Q: The target is Immunity protein 53 of a polymorphic toxin system, from the Terrabacteria group.

Target sequence: MIERRFLPLADIWDDHAPGALTWLQGWYATQCDGDWEHGYGVRIETLDNPGWRVRIDLAGTGWAASSIASMELHRSDHDWISVQASVGEFDAACGPLNLGEVLHHFRLLVDGPPRLPD

Starting nanobody: EVQLVESGGGVVQPGGSLRLSCAASGFTFNSLYDYWYRQAAGIERELIATIAIYGGTRYVDSVKGRFTISRDNSENTMYLQMNSLRAEDTGLYYCARQYSVDTDDLYWGQGTLVTVSS

Predicted complex (target, then binder):
Amino acid sequence: MIERRFLPLADIWDDHAPGALTWLQGWYATQCDGDWEHGYGVRIETLDNPGWRVRIDLAGTGWAASSIASMELHRSDHDWISVQASVGEFDAACGPLNLGEVLHHFRLLVDGPPRLPD
Amino acid sequence: EVQLVESGGGVVQPGGSLRLSCAASGFTFNSLYDYWYRQAAGIERELIATIAIYGGTRYVDSVKGRFTISRDNSENTMYLQMNSLRAEDTGLYYCARQYSVDTDDLYWGQGTLVTVSS
């Protein structure tokens, strides 16, 4: 039997560059209730590594009690992701071209894995 | 260098339980997605459960409520707890682990046999 890839990536994961931003905007808008956005939010900033840091407040959201395990992925000096262990905050850093990938990791926290066929 | 090893298969009576394990070696980081597939004789391999790095799970309807996928990131190991086993659950059970969203990098174990018979 020829071993094939059977993951439903096209429905959720293949969209991590342009769809990741649209998805993040939707998630953010859902948290905005007239109160949350005055003290909490999303921060995306550059690092001198070079790279990016993404911090997303989860306090006051449905994910406030989420316990996020640390994760490290290093493919090269400019291609890497680091998610910090945390509660109440998603805190990640990455290489200069990995921002969409980090936003995908946040989407995984919120949405979980792809829907299985049945 | 990189290996996935399934264990925990065996012969069990209907209504019984088994716990399958999938241990990874040669990796220094946890997978983004873990999967269990099964294959009965004469049938294509089917995806039955998945878990994402941050704990979200999905199941096909035929195992929902009976099977539980889990992972232990500190041991780089994932599990499938199978309860209330039925004759139709008989087959080879394969773990698969995915370490990147941007590639077809899916690593497979060699399978562990589960036989449910009286």

A: All structures and binding outcomes here are computed rather than measured.

Q: Numbering each chain sequentially, binder Thr50 in CDR2 rests on target Pro113 and Leu116, and binder Gln98 in CDR3 grazes target Leu9. Is Thr50Tyr with Gln98Glu better, worse or the same for binding?

A: Worse, by prediction. No reliable pose emerges to separate the edits, and the start remains the parent sequence.

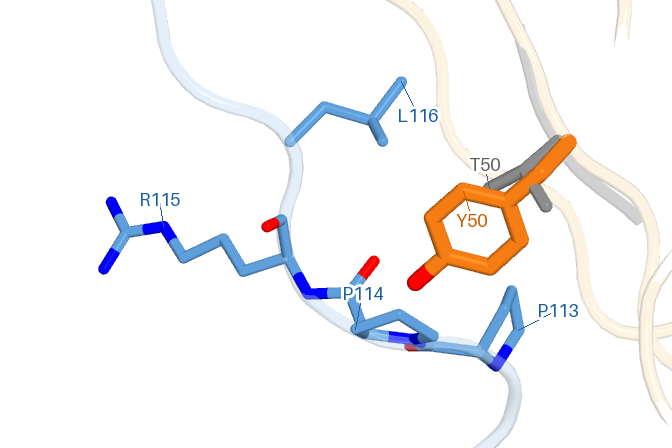
Thr50Tyr overlaid on the parent pose near target Pro113 and Leu116, with the old side chain gray, the new orange and target residues blue. These views use one predicted model apiece and draw its polar contacts as dashes; the description keeps to bonds found in a majority of the models.

Q: Binder Phe29 in CDR1 lies against target Leu73. Does Phe29Lys favour or disfavour complex formation?

A: It is predicted to disfavour it, leaving the pose uncertain. Lysine may cover that leucine less well than a ring does.

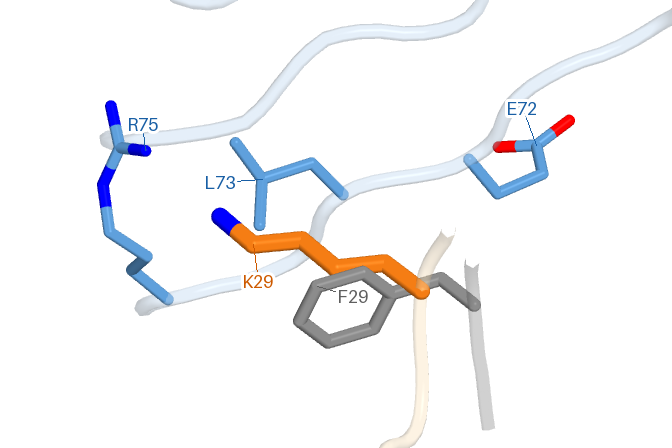
Phe29Lys overlaid on the parent pose near target Leu73 and Arg75.

Q: In CDR3, Gln98 and Asp104 brush target Leu9 and Arg5, respectively. Would you keep or drop Gln98Phe with Asp104Tyr?

A: Drop it; predicted binding suffers. The rings may crowd the interface, but no dependable pose supports that guess.

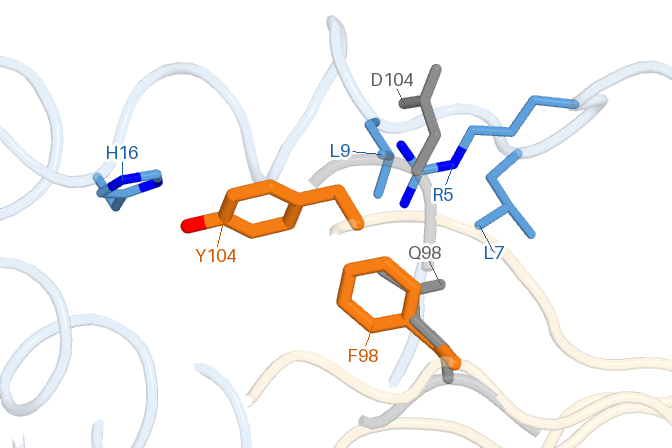
Gln98Phe and Asp104Tyr overlaid on the parent pose near target Arg5 and Leu9.

Q: Tyr35 in CDR1 has no lasting target contact, and Leu106 in CDR3 skims target Leu7. What does Tyr35Val with Leu106Val do to affinity?

A: It raises predicted affinity greatly, and this mutant becomes the parent sequence. Binder Val35 makes no steady contact either, and Val106 only grazes target Pro8. The pose shifts, however: binder Tyr33 reaches target Leu9, and binder Arg58 gains a hydrogen bond to target Pro114's backbone. Smaller side chains may let the nanobody settle differently, though neither edit is isolated.

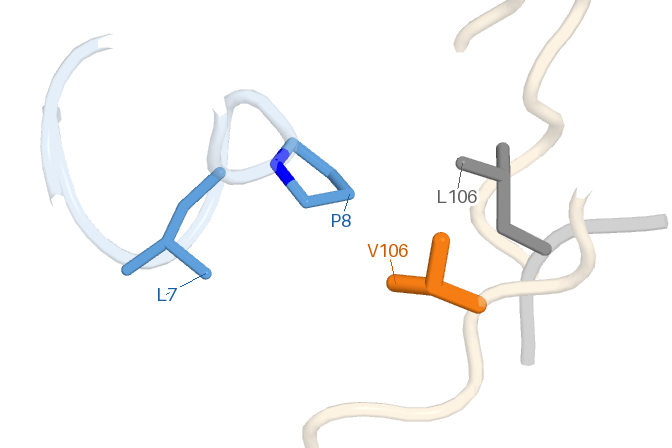
Leu106Val beside target Leu7 and Pro8.

Q: Thr57 in CDR2 just reaches target Pro113. Is Thr57Met better, worse or the same?

A: About the same in predicted binding, so it is not kept. Methionine also only grazes that proline, although binder Trp108 picks up target Leu7.

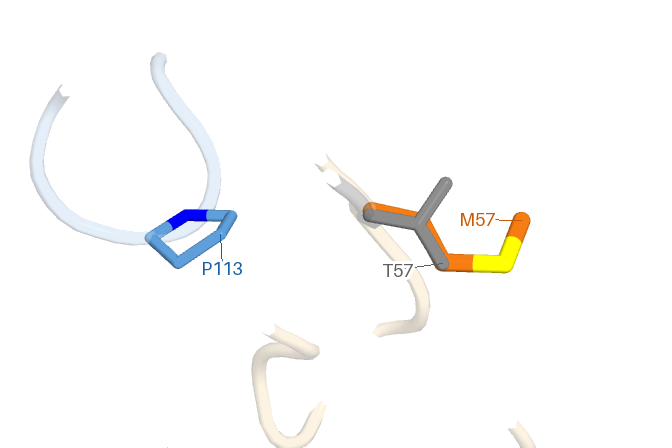
Thr57Met beside target Pro113.

Q: In CDR2, Ile51 skims target Pro113. Binder Arg58 hydrogen-bonds to the target backbone at Asp111, Pro113 and Pro114, and lies against Arg115 and Leu116. Is complex formation favoured by Ile51Tyr with Arg58Lys?

A: It is strongly disfavoured in the prediction, with no trustworthy pose. Losing arginine's bonds could explain this, but the tyrosine may contribute.

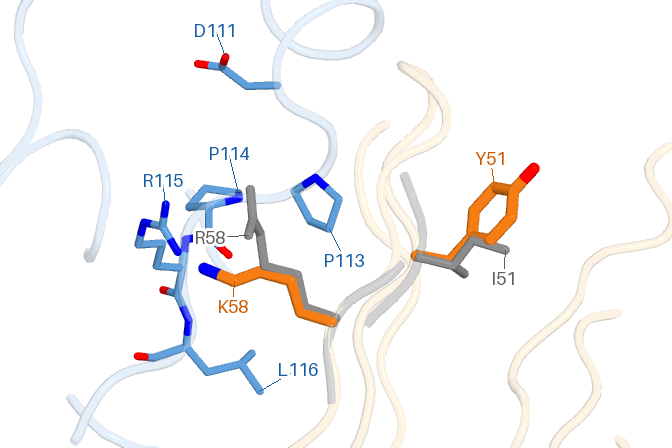
Ile51Tyr and Arg58Lys overlaid on the parent pose near target Asp111, Pro113 and Pro114.

Q: Gly56 in CDR2 lightly touches target Gly112 and Pro113. Keep or drop Gly56Trp?

A: Drop it; computed binding suffers badly, and the pose is unresolved. The loop may need glycine's small size or flexibility.

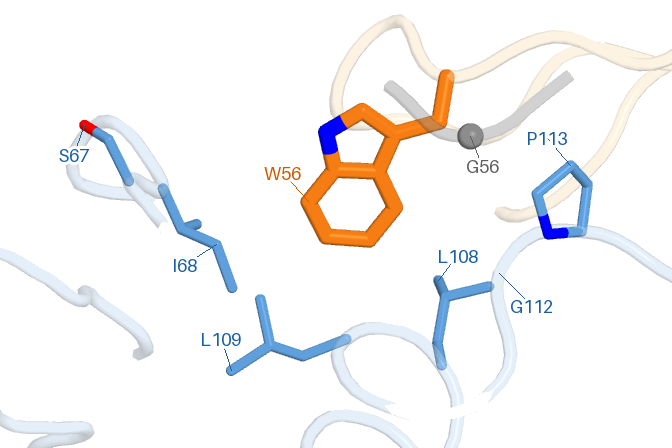
Gly56Trp near target Leu109, Gly112 and Pro113.

Q: Binder Phe29 now contacts target Leu73 and Arg75. In CDR2, Ala52 sits on target Gly112 and Pro113, and binder Thr57 grazes that proline. What do Phe29Lys, Ala52Ile and Thr57Met together do to affinity?

A: They raise predicted affinity, and all three enter the parent sequence. In a shifted pose, binder Ile52 adds target Leu108, binder Lys29 retains target Leu73, and binder Met57 stays peripheral. Fuller hydrophobic packing at position 52 is plausible, since Phe29Lys alone hurts and Thr57Met alone is neutral. However, Ala52Ile is not isolated, and contacts change elsewhere too.

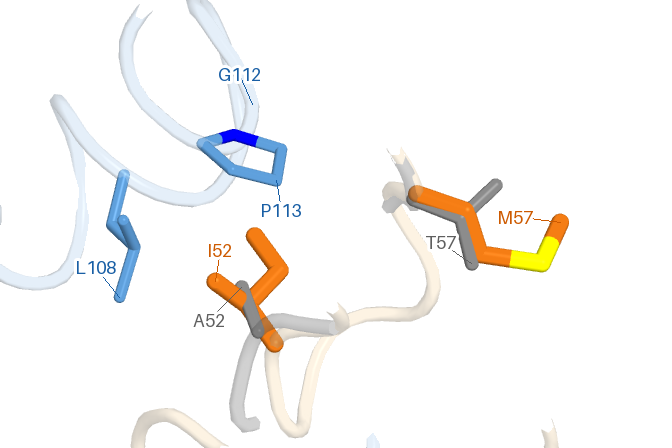
Ala52Ile and Thr57Met near target Leu108, Gly112 and Pro113.

Q: Binder Arg58 still bonds to the backbone of target Asp111, Pro113 and Pro114. Is Arg58Lys alone better, worse or the same?

A: Far worse, by prediction, with no convincing pose. Lysine preserves the charge, so what probably matters is arginine's flat guanidinium group, which can donate hydrogen bonds to several backbone carbonyls at once.

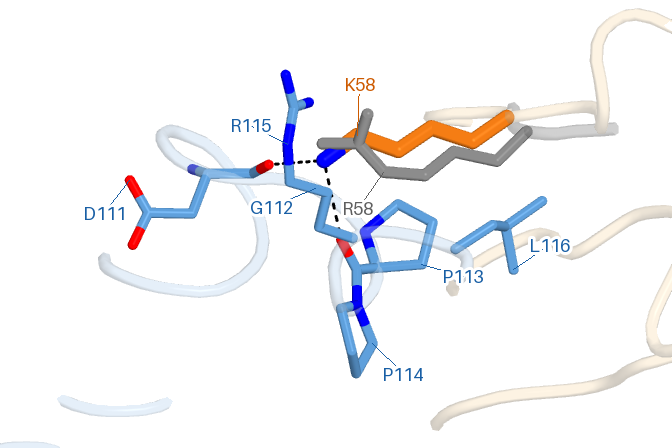
Arg58Lys beside target Asp111 through Leu116.

Q: Tyr54 in CDR2 nestles against target Ile68, His105 and Leu109, hydrogen-bonding to the histidine. Does Tyr54Phe favour or disfavour the complex?

A: It is predicted to disfavour it strongly, and the binder cannot be placed reliably. Only the hydroxyl is removed, which suggests that its bond to target His105 is important.

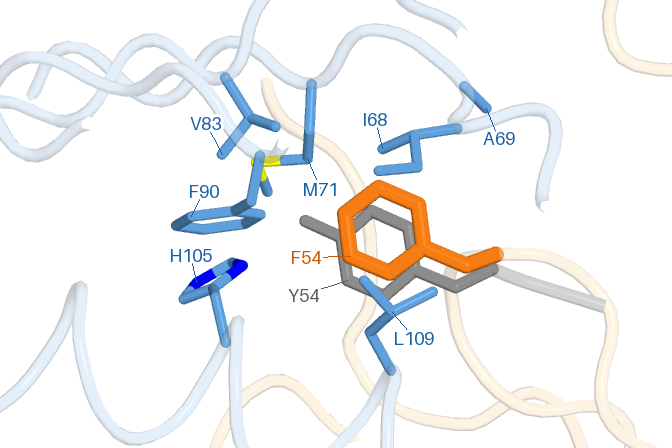
Tyr54Phe overlaid on the parent pose near target Ile68, His105 and Leu109.

Q: Ile53 in CDR2 touches target Ala69 and Met71, and Thr103 in CDR3 touches target Ala10. Would you keep Ile53Val with Thr103Leu?

A: Either way; predicted binding hardly shifts, so the parent sequence stands. Valine retains target Met71 and leucine retains target Ala10, apparently preserving enough packing.

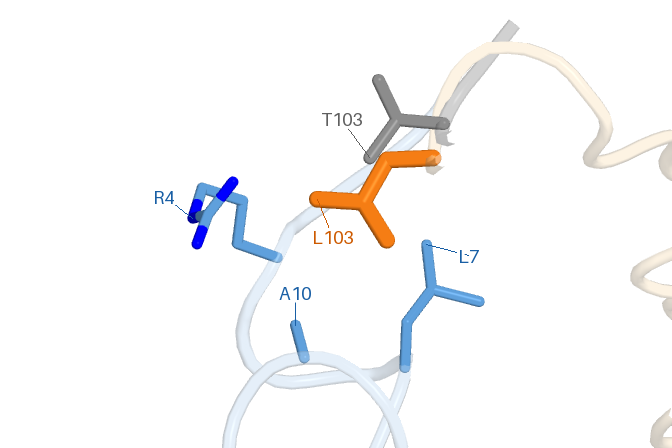
Thr103Leu near target Arg4, Leu7 and Ala10.

Q: In CDR3, Gln98 now presses on target Leu9, and binder Val101 on target Trp13 and Glu101. What does Gln98Glu with Val101Ser do to affinity?

A: It lowers predicted affinity sharply. The new glutamate still meets target Leu9, but serine merely brushes target His104, and binder Arg58 loses its bond to target Pro114. Lost hydrophobic packing, a charge beside leucine, or both could be responsible.

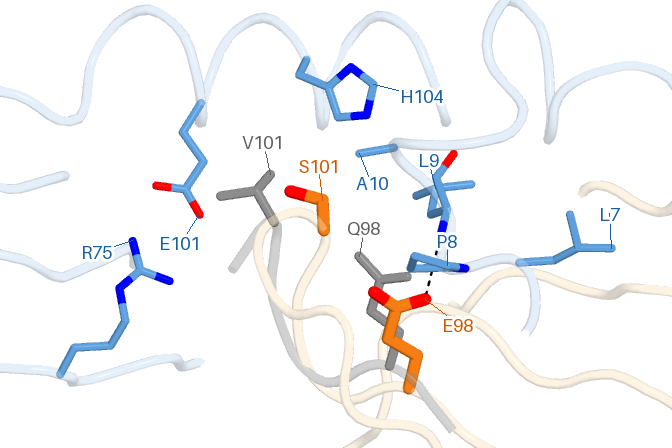
Gln98Glu and Val101Ser near target Leu9, Glu101 and His104.

Q: Leu32 in CDR1 leans on target Trp13 and His105. Is Leu32Val better, worse or the same?

A: Better in predicted binding, so it joins the parent sequence. Binder Val32 meets target Met71 instead, binder Val101 trades target Glu101 for His104 and His105, and binder Ser100 hydrogen-bonds to target Arg75. The shorter side chain may make room for CDR3 against the helix.

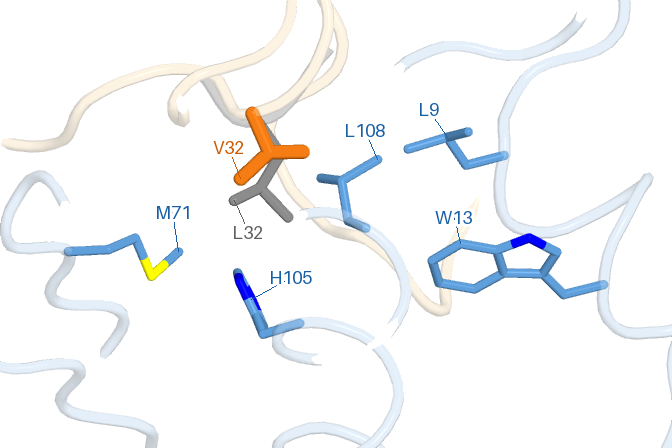
Leu32Val near target Trp13, Met71 and His105.

Q: Tyr33 in CDR1 contacts target Leu9, Pro113 and Pro114, while binder Val101 contacts target Trp13, His104 and His105. Is complex formation favoured or disfavoured by Tyr33Met with Val101Phe?

A: Neither, by prediction, and the parent sequence stays. Methionine covers target Pro8, Leu9 and Pro114, and phenylalanine adds target Leu108, but binder Asp102 loses its hydrogen bond to target His104. Gains and losses may cancel.

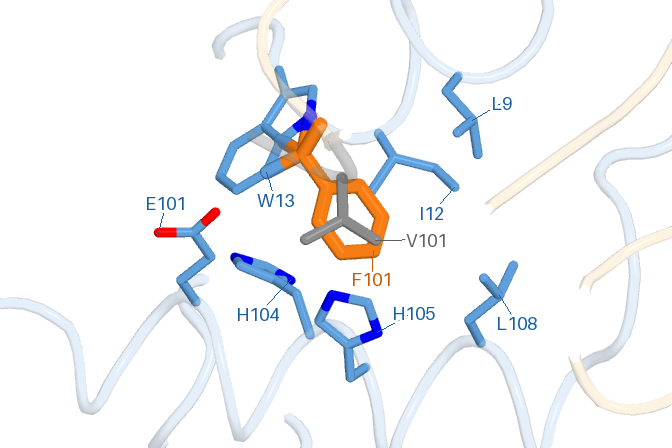
Val101Phe near target Trp13, His104, His105 and Leu108.

Q: Asn30 in CDR1 grazes target Ser70, and binder Thr50 touches target Leu116. Binder Tyr54 bonds to target His105 amid Ile68, Val83, Leu108 and Leu109. Keep or drop Asn30Tyr, Thr50Met and Tyr54Leu together?

A: Drop them; predicted binding falls steeply, with no reliable pose. Losing the hydroxyl at position 54 would fit the Tyr54Phe result, though any of these edits could contribute.

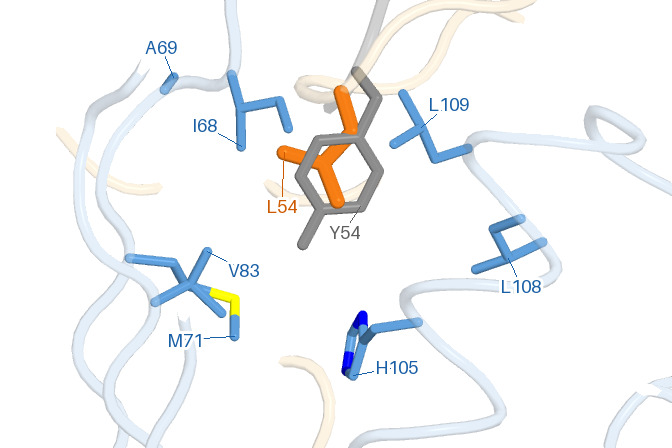
Tyr54Leu among target Ile68, Val83, His105 and Leu109.

Q: Binder Ile52 covers target Leu108, Gly112 and Pro113, while binder Val106 has no persistent contact. What does Ile52Gly with Val106Leu do to affinity?

A: It lowers computed affinity greatly. Leucine reaches target Leu7, but glycine only skims target Pro113, and hydrogen bonds to target Pro114 and His104 disappear. A gap at binder position 52 is a plausible cause, although restoring Leu106 may also matter.

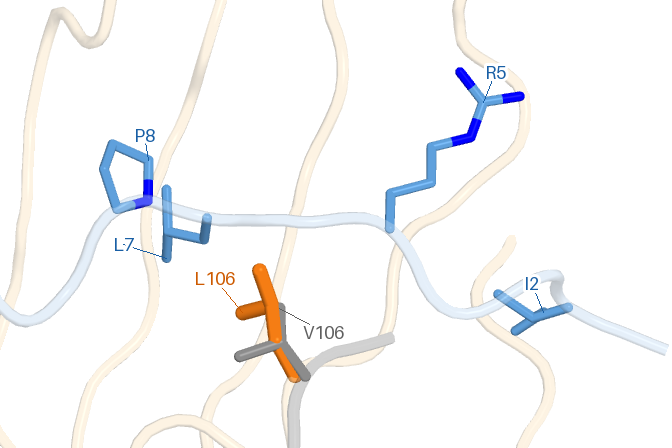
Val106Leu near target Leu7 and Pro8.

Q: Which design comes out best overall?

A: The one carrying Phe29Lys, Leu32Val, Tyr35Val, Ala52Ile, Thr57Met and Leu106Val. It is predicted to bind far better than the start, with a confidently modelled interface.

Final sequence: EVQLVESGGGVVQPGGSLRLSCAASGFTKNSVYDVWYRQAAGIERELIATIIIYGGMRYVDSVKGRFTISRDNSENTMYLQMNSLRAEDTGLYYCARQYSVDTDDVYWGQGTLVTVSS

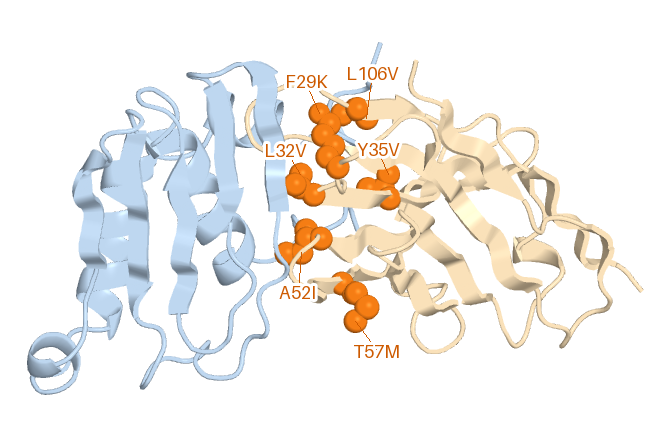
The final complex, with the target pale blue, the binder pale orange and side chains that differ from the start as orange spheres.

Q: What does this target want from a binder?

A: The predictions favour a CDR2 that combines hydrogen bonds with hydrophobic packing. Binder Tyr54 bonds to target His105 in nonpolar surroundings, binder Arg58 holds the target backbone at Pro113 and Pro114, and binder Ile52 lies against target Leu108 and Pro113. They also favour a compact valine at binder position 32, probably a hydrophobic side chain at 101, and valines at 35 and 106, whose benefit is seen only as a pair.

Binder positions 33, 53, 57 and 103 appear to tolerate some change. The predictions argue against replacing Tyr54 or Arg58, even conservatively, and against tryptophan at 56. Less certainly, because those edits come in combinations, they discourage enlarging Thr50, replacing Gln98, or stripping the hydrophobic side chains from 52 and 101.